The target was a DUF7282 domain-containing protein from Zhengella mangrovi.

Target sequence: MMKMIASAAAITLLSAVPALAQGEANYTPSIDVANAKVEGNRITGVGVQINRTGYLVVHNDGAGAAPNSIGNIRIDPGETMDLSIDLTGDIGANPVLMLHYETNDNTTYDFGPGSTDVDTPVMNGDKPVVVPLKTGM

Starting binder sequence: QNIEVPKRGLERFLPNLLIELLGMVDVMSPEPGLRVVRSMKEYARRMKEALEREPDAEENIRSVEEFLRILEEIERELEEELRREQAQ

Co-folded model of the target and the binder:
Amino acid sequence: MMKMIASAAAITLLSAVPALAQGEANYTPSIDVANAKVEGNRITGVGVQINRTGYLVVHNDGAGAAPNSIGNIRIDPGETMDLSIDLTGDIGANPVLMLHYETNDNTTYDFGPGSTDVDTPVMNGDKPVVVPLKTGM
Amino acid sequence: QNIEVPKRGLERFLPNLLIELLGMVDVMSPEPGLRVVRSMKEYARRMKEALEREPDAEENIRSVEEFLRILEEIERELEEELRREQAQ
């Protein structure tokens, strides 16, 4: 799926979303899964780069399907290597990793079924920062 | 599936939810992407059902109906992509 699937209505809906402010430009947000592994109910070896405090979040096509997730870890500005994330559900065959900002000054990842106006996705242009996790599945 | 269904604030809720959904689907193969979209359709239907029990919810119901139409378009695109993969 190389191009985002969109309709005219989807484009209009996305255009109404306020642009996320990126106040610090020292680091382009990214996720590096080259050394990532799934070990039991953990993902290990993930690298991240982020320009503000945020979260690395785990989704899949089951219990972690949006608006739900099956794990997260708080990350500090800069580059962090060898992150590990504990999972709260079976990872399945199709996990993806996504970056979110911390936006309401606490230590919990609050984006989800009850609210999506806090801890919102980190954006690269018009797209969230997301990578699939391919671990021999 | 334990899904909370918000009743207010949909003008901010639905666009952000769509951003997250599209990010996931963009990087998935069609089959898992379909499961994600169909899970979201179920969530949106339950949201609509909750709103139908509320007074003065007509605008919010229309917003969820539009969201469902967008999800149906995405679903159709993924179904066509899956058929093409299976024909190879």
């Amino acid at each position: 799926m190389m191009k985002m699937i969109a309709s005219a209505a989807a484009i209009t809906l996305l255009s109404a979303v306020p642009a996320l402010a990126q106040g610090e430009a020292n680091y382009t947000p990214s996720i590096d899964v080259a050394n990532a592994k799934v070990e039991g109910n953990r993902i290990t070896g993930v690298g991240v780069q982020i320009n503000r405090t945020g979260y690395l979040v785990v989704h899949n096509d089951g219990a972690g399907a949006a608006p739900n997730s099956i794990g997260n870890i708080r990350i500090d500005p800069g580059e962090t290597m060898d992150l590990s994330i504990d999972l709260t559900g079976d990872i399945g065959a199709n996990p993806v990793l996504m970056l979110h900002y911390e936006t309401n000054d606490n230590t919990t990842y609050d984006f989800g079924p009850g609210s999506t106006d806090v801890d919102t996705p980190v954006m690269n242009g018009d797209k969230p920062v997301v990578v699939p996790l391919k671990t021999g599945m | 599936q334990n899904i909370e269904v918000p009743k207010r604030g949909l003008e901010r809720f639905l666009p952000n939810l769509l951003i997250e959904l599209l990010g996931m689907v963009d990087v998935m193969s069609p089959e898992p992407g379909l499961r994600v979209v169909r899970s979201m359709k179920e969530y949106a239907r339950r949201m609509k059902e909750a709103l139908e029990r509320e007074p003065d919810a007509e605008e919010n119901i229309r917003s969820v109906e539009e969201f469902l139409r967008i999800l149906e378009e995405i679903e159709r695109e993924l179904e066509e992509e899956l058929r093409r993969e299976q024909a190879q």

Nothing was tested at the bench, so every structure and effect on binding here is a model's prediction.

For L to W at positions 14 and 18, V to F at 27 and M to L at 28, the model expected binding to fall sharply from the starting design, the initial reference. The binder shifted. Its residue 18 lost target L13, residue 27 lost V96, and residue 28 traded N60, D61 and V96 for N94. The larger rings may have fitted poorly, though no substitution was tested alone.

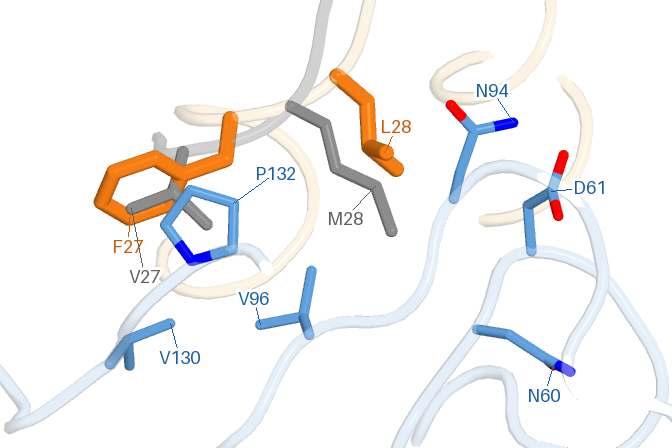
V to F at 27 and M to L at 28 near target V96, V130 and P132, with old side chains gray, new ones orange and target residues blue. Dashes in these pictures mark polar contacts in a single prediction; only those that persist from model to model count as bonds in the text.

With P to A at position 32 and E to N at 73, predicted binding held steady, and the reference stayed. Alanine covered target D61 and N94 as proline had, and binder E73 had only grazed target S7.

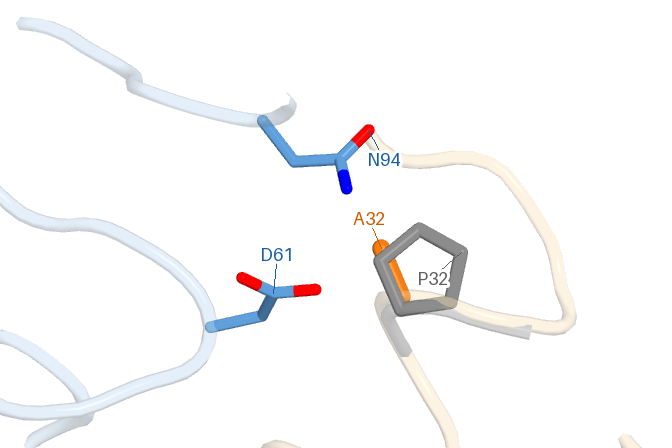
P to A at 32 beside target D61 and N94.

Bearing F to R at position 13 and M to V at 40, the binder was predicted to bind more strongly and became the reference. In the first helix, F13 had rested against the target's G114–T116 loop. Arginine kept the backbone hydrogen bond to T116 and added a hydrogen bond to S115 and a salt bridge to D117, plausibly suiting this polar, acidic loop better. In the second helix, the smaller V40 kept target A66 but lost P67.

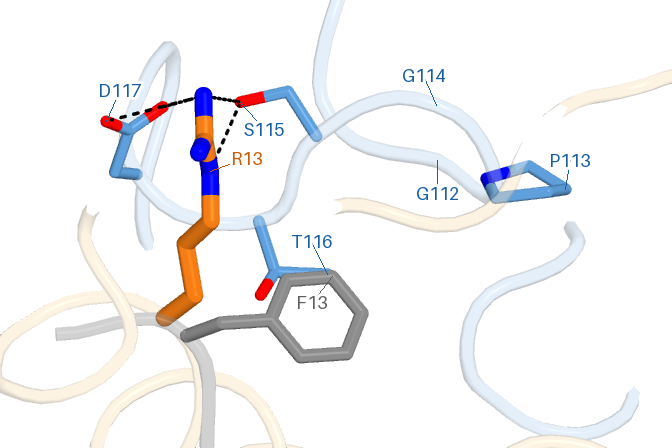
F to R at 13 beside target G112 through D117.

Next to the reference, the variant with L to V at position 22, V to I at 25, I to D at 70 and E to D at 81 was predicted to bind far worse and was dropped. Binder I70, in the third helix, had packed against target A9, A10 and L13. Aspartate lost that patch, and the binder moved. A charge facing nonpolar residues was a likely cause, as the other positions had made little or no contact.

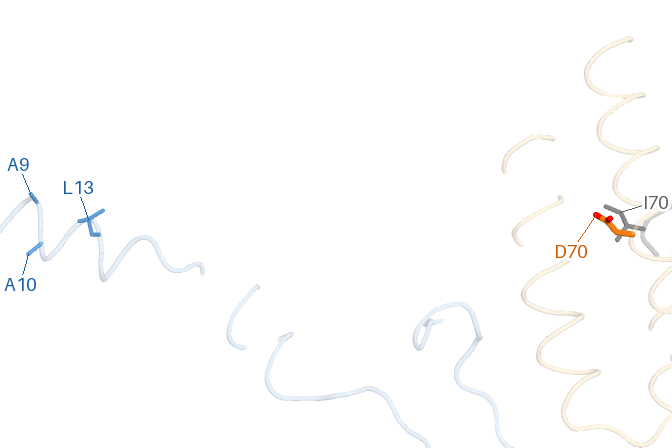
I to D at 70 opposite target A9, A10 and L13.

L to M at position 17 with S to E at 29 was computed to be unfavorable for binding and was not kept. Binder L17 had spanned target A66, P67 and T116, whereas methionine retained only T116. Residue 29 made no steady contact in either form, so leucine's branched shape probably mattered.

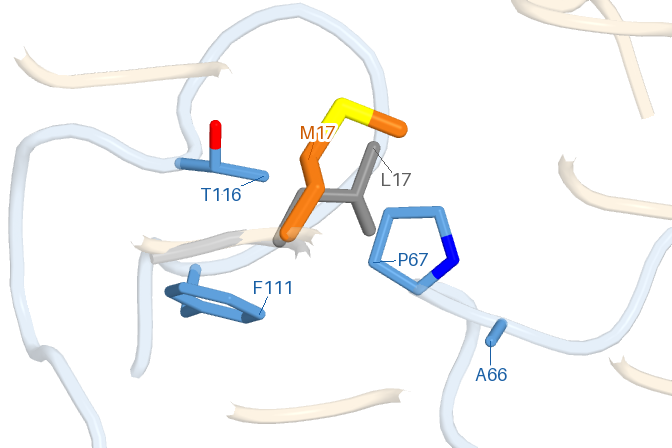
L to M at 17 among target A66, P67, F111 and T116.

On this prediction, I to V at position 3, G to F at 23, R to Q at 35 and Y to I at 43 would make binding much weaker. The model could not place the binder reliably, and the reference stood. Binder R35 had formed a salt bridge with target D61, while Y43 had touched P67 and hydrogen-bonded to the P113 backbone. Glutamine lacks the charge and isoleucine the hydroxyl, but the cause remained uncertain.

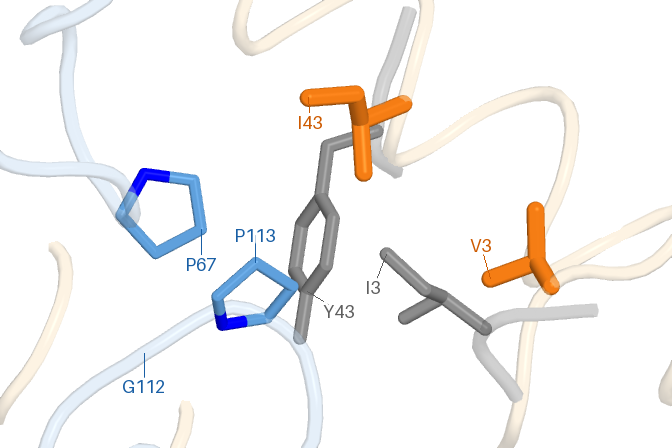
Y to I at 43 and I to V at 3, overlaid on the reference pose near target P67, G112 and P113.

For R to K at position 13, L to H at 17, E to S at 20 and R to V at 35, the model expected a steep fall in binding and found no dependable placement. The variant was discarded. Binder E20 had reached target A66, M98 and F111 and hydrogen-bonded to H100. Serine was probably too short for that site, and the binder had also given up L17 and its charged partner for target D61.

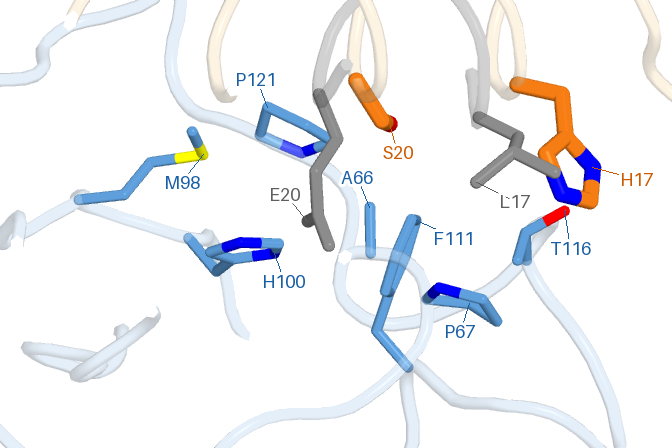
E to S at 20 and L to H at 17, overlaid on the reference pose near target P67, M98, H100 and F111.

With E to Q at position 4, L to D at 18, V to L at 27 and M to W at 28, predicted binding weakened greatly, leaving the reference in place. No trustworthy complex emerged. Binder L18 had lain against target A10, L13 and L14, an unpromising setting for aspartate, and the larger residues at 27 and 28 may have crowded target V96.

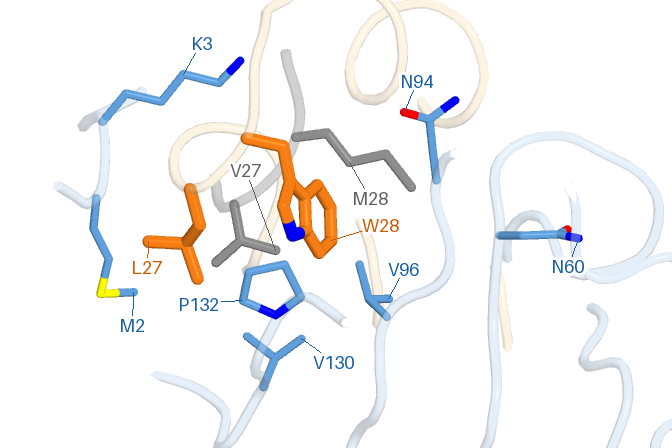
M to W at 28 and V to L at 27, overlaid on the reference pose near target N60, V96, V130 and P132.

Bearing N to Q at position 16 and V to S at 27, the binder was predicted to bind far less strongly, with no reliable pose, and was set aside. Binder N16 had hydrogen-bonded to the target's T116 backbone, and V27 had sat against V96, V130 and P132. A longer amide might have missed that bond, while serine offered little to the nonpolar patch.

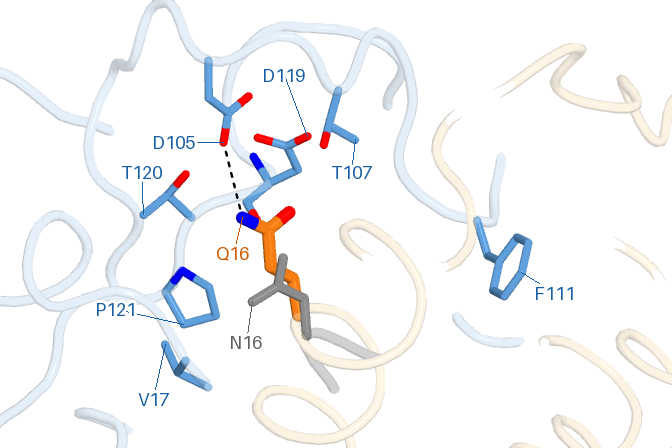
N to Q at 16 near target V17, F111, T120 and P121.

Against the reference, the variant with L to T at position 17, M to I at 24, E to K at 73 and E to I at 77 was modelled as binding far worse and was dropped. In a shifted pose, binder T17 hydrogen-bonded to target T116 but lost A66 and P67. Residue 24 exchanged target N60 and A66 for M98, and residue 73 lost a hydrogen bond to S7. Weaker packing around A66 may have contributed.

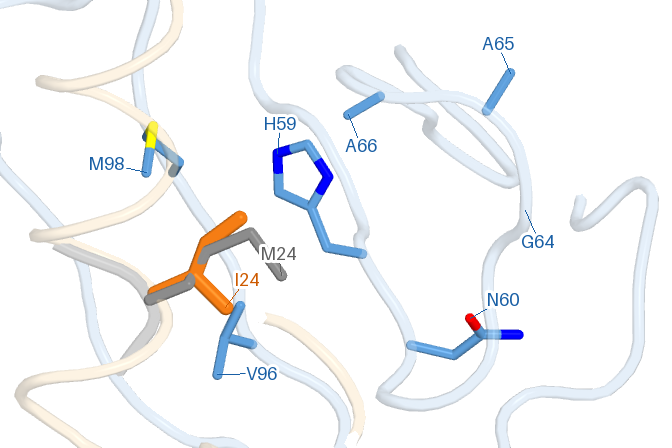
M to I at 24 among target H59, N60, A66, V96 and M98.

D to I at position 26, V to I at 27, S to T at 29 and I to W at 74 were together predicted to be highly unfavorable for binding and were not kept. The binder's placement became uncertain. Only position 27 had made steady target contact, and its substitution was mild, so the contacts did not explain the result.

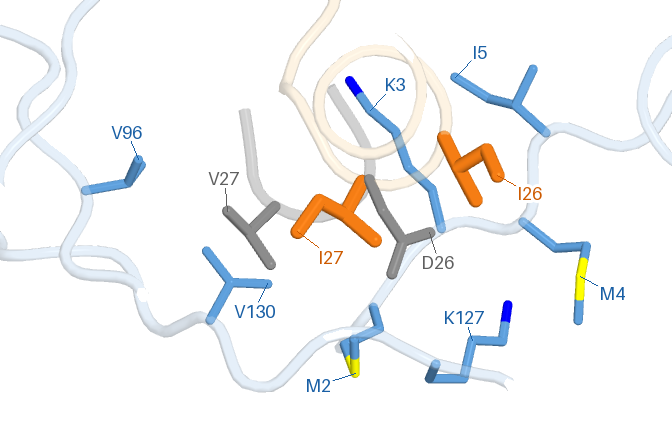
V to I at 27 and D to I at 26, overlaid on the reference pose near target M2, M4, V96 and V130.

On this prediction, E to S at position 20 with L to V at 22 would make binding much weaker, so the reference stayed. Binder S20 touched only target F111, losing A66, M98 and H100, and the pose moved. An underfilled site seemed likely, although valine at 22, which lost a marginal contact with target L14, could also have destabilized the helix.

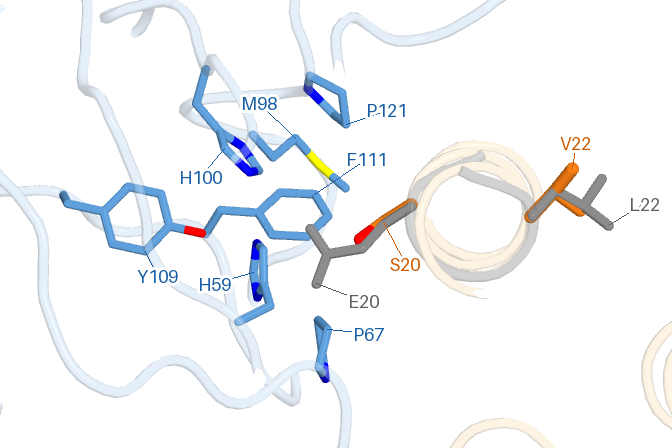
E to S at 20 and L to V at 22, with target H59, M98, H100 and F111.

For N to Y at position 16 and E to H at 20, the model expected binding to hold, and the reference was retained. Binder Y16 kept target T120 without the T116 hydrogen bond. Binder H20 lost target H100 and A66 but packed against H59, P67, M98 and F111. Ring packing apparently could offset the lost hydrogen bonds.

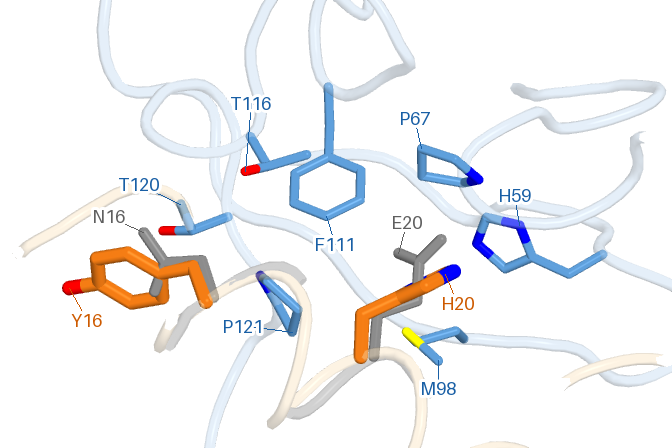
E to H at 20 and N to Y at 16 among target H59, P67, M98, F111 and T120.

With N to I at position 16, E to W at 20, N to H at 60 and E to R at 80, predicted binding improved, and this variant became the reference. Binder W20 hydrogen-bonded to target H59 in place of H100 and packed against H59, A66, P67, M98 and F111. Binder I16 traded its predecessor's hydrogen bond for added packing against target L20 and T116. Binder positions 60 and 80 made no steady contact, so fuller nonpolar packing probably drove the gain, even though binder R12 and R13 lost their salt bridges to target D117.

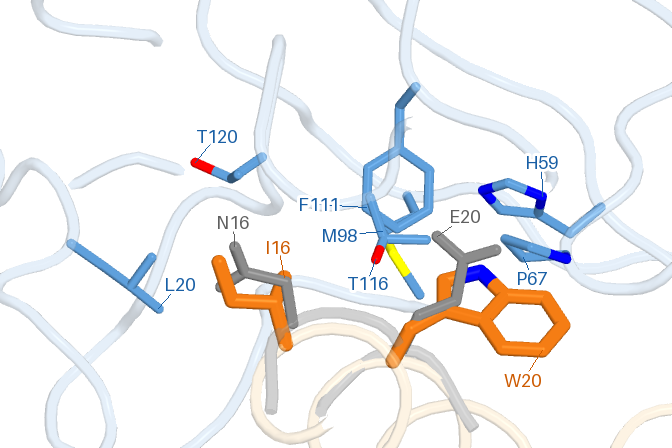
E to W at 20 and N to I at 16 among target L20, H59, M98, F111 and T120.

Bearing R to H at position 8 and L to M at 22, the binder was predicted to bind with about the same strength, and neither substitution was kept. Binder residue 8 lost a salt bridge to target D117 and a hydrogen bond to the G114 backbone, but binder R13 regained its own bridge, perhaps compensating. Binder M22 made no steady contact where leucine had only brushed target I5 and L14.

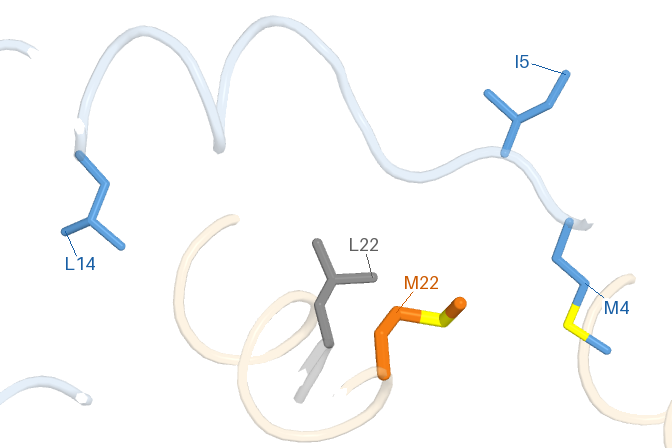
L to M at 22 near target M4, I5 and L14.

Next to the reference, the variant with R to K at position 13, V to I at 27, E to I at 66 and E to D at 81 was predicted to bind about equally well and was not adopted. Binder K13 kept target T116 and D117 and added G114, I27 added target V131, and I66 reached target A9. The substitutions at 13, 27 and 81 were thus tolerated here, suggesting that they alone had not caused the earlier losses.

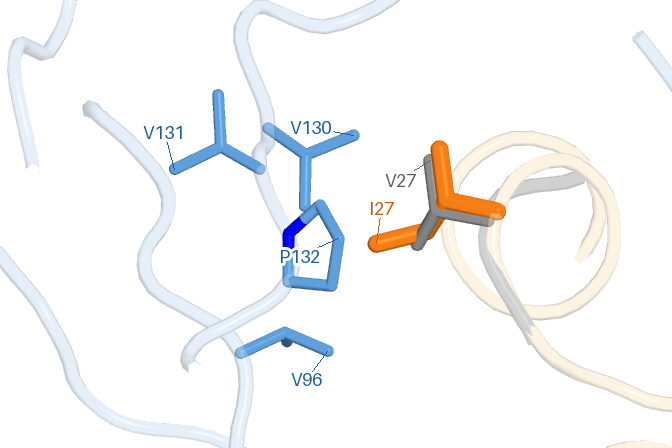
V to I at 27 against target V96, V130, V131 and P132.

The best design carried F to R at position 13, N to I at 16, E to W at 20, M to V at 40, N to H at 60 and E to R at 80. It was predicted to bind far better than the starting design, with a confidently modelled interface.

Final binder sequence: QNIEVPKRGLERRLPILLIWLLGMVDVMSPEPGLRVVRSVKEYARRMKEALEREPDAEEHIRSVEEFLRILEEIERELERELRREQAQ

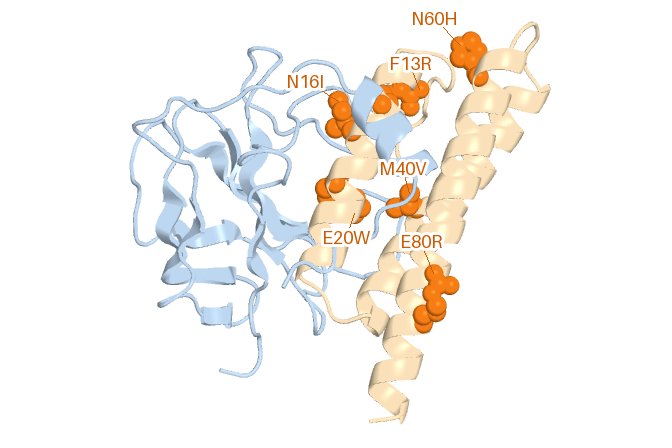
The final complex, with the target pale blue, the binder pale orange and side chains that differ from the start as orange spheres.

The predictions favored an interface centered on the binder's first helix, with tryptophan at 20 against target H59, M98 and F111, supported by isoleucine at 16, leucine at 17 and methionine at 24. They favored valine or isoleucine at 27 against target V96, V130 and P132, and nonpolar residues at 18, 19 and 70 against the target's A9–V17 stretch. Positive side chains suited the acidic residues, with arginine or lysine at 13 near target D117 and arginine at 35 opposite D61. Binder M28 and Y43 also seemed worth preserving.

Variants with serine at binder position 20 or 27, aspartate at 18 or 70, phenylalanine or leucine at 27, or any tested replacement of L17, M28 or R35 were all predicted to bind more weakly. Every substitution was made alongside others, so these preferences remained inferences.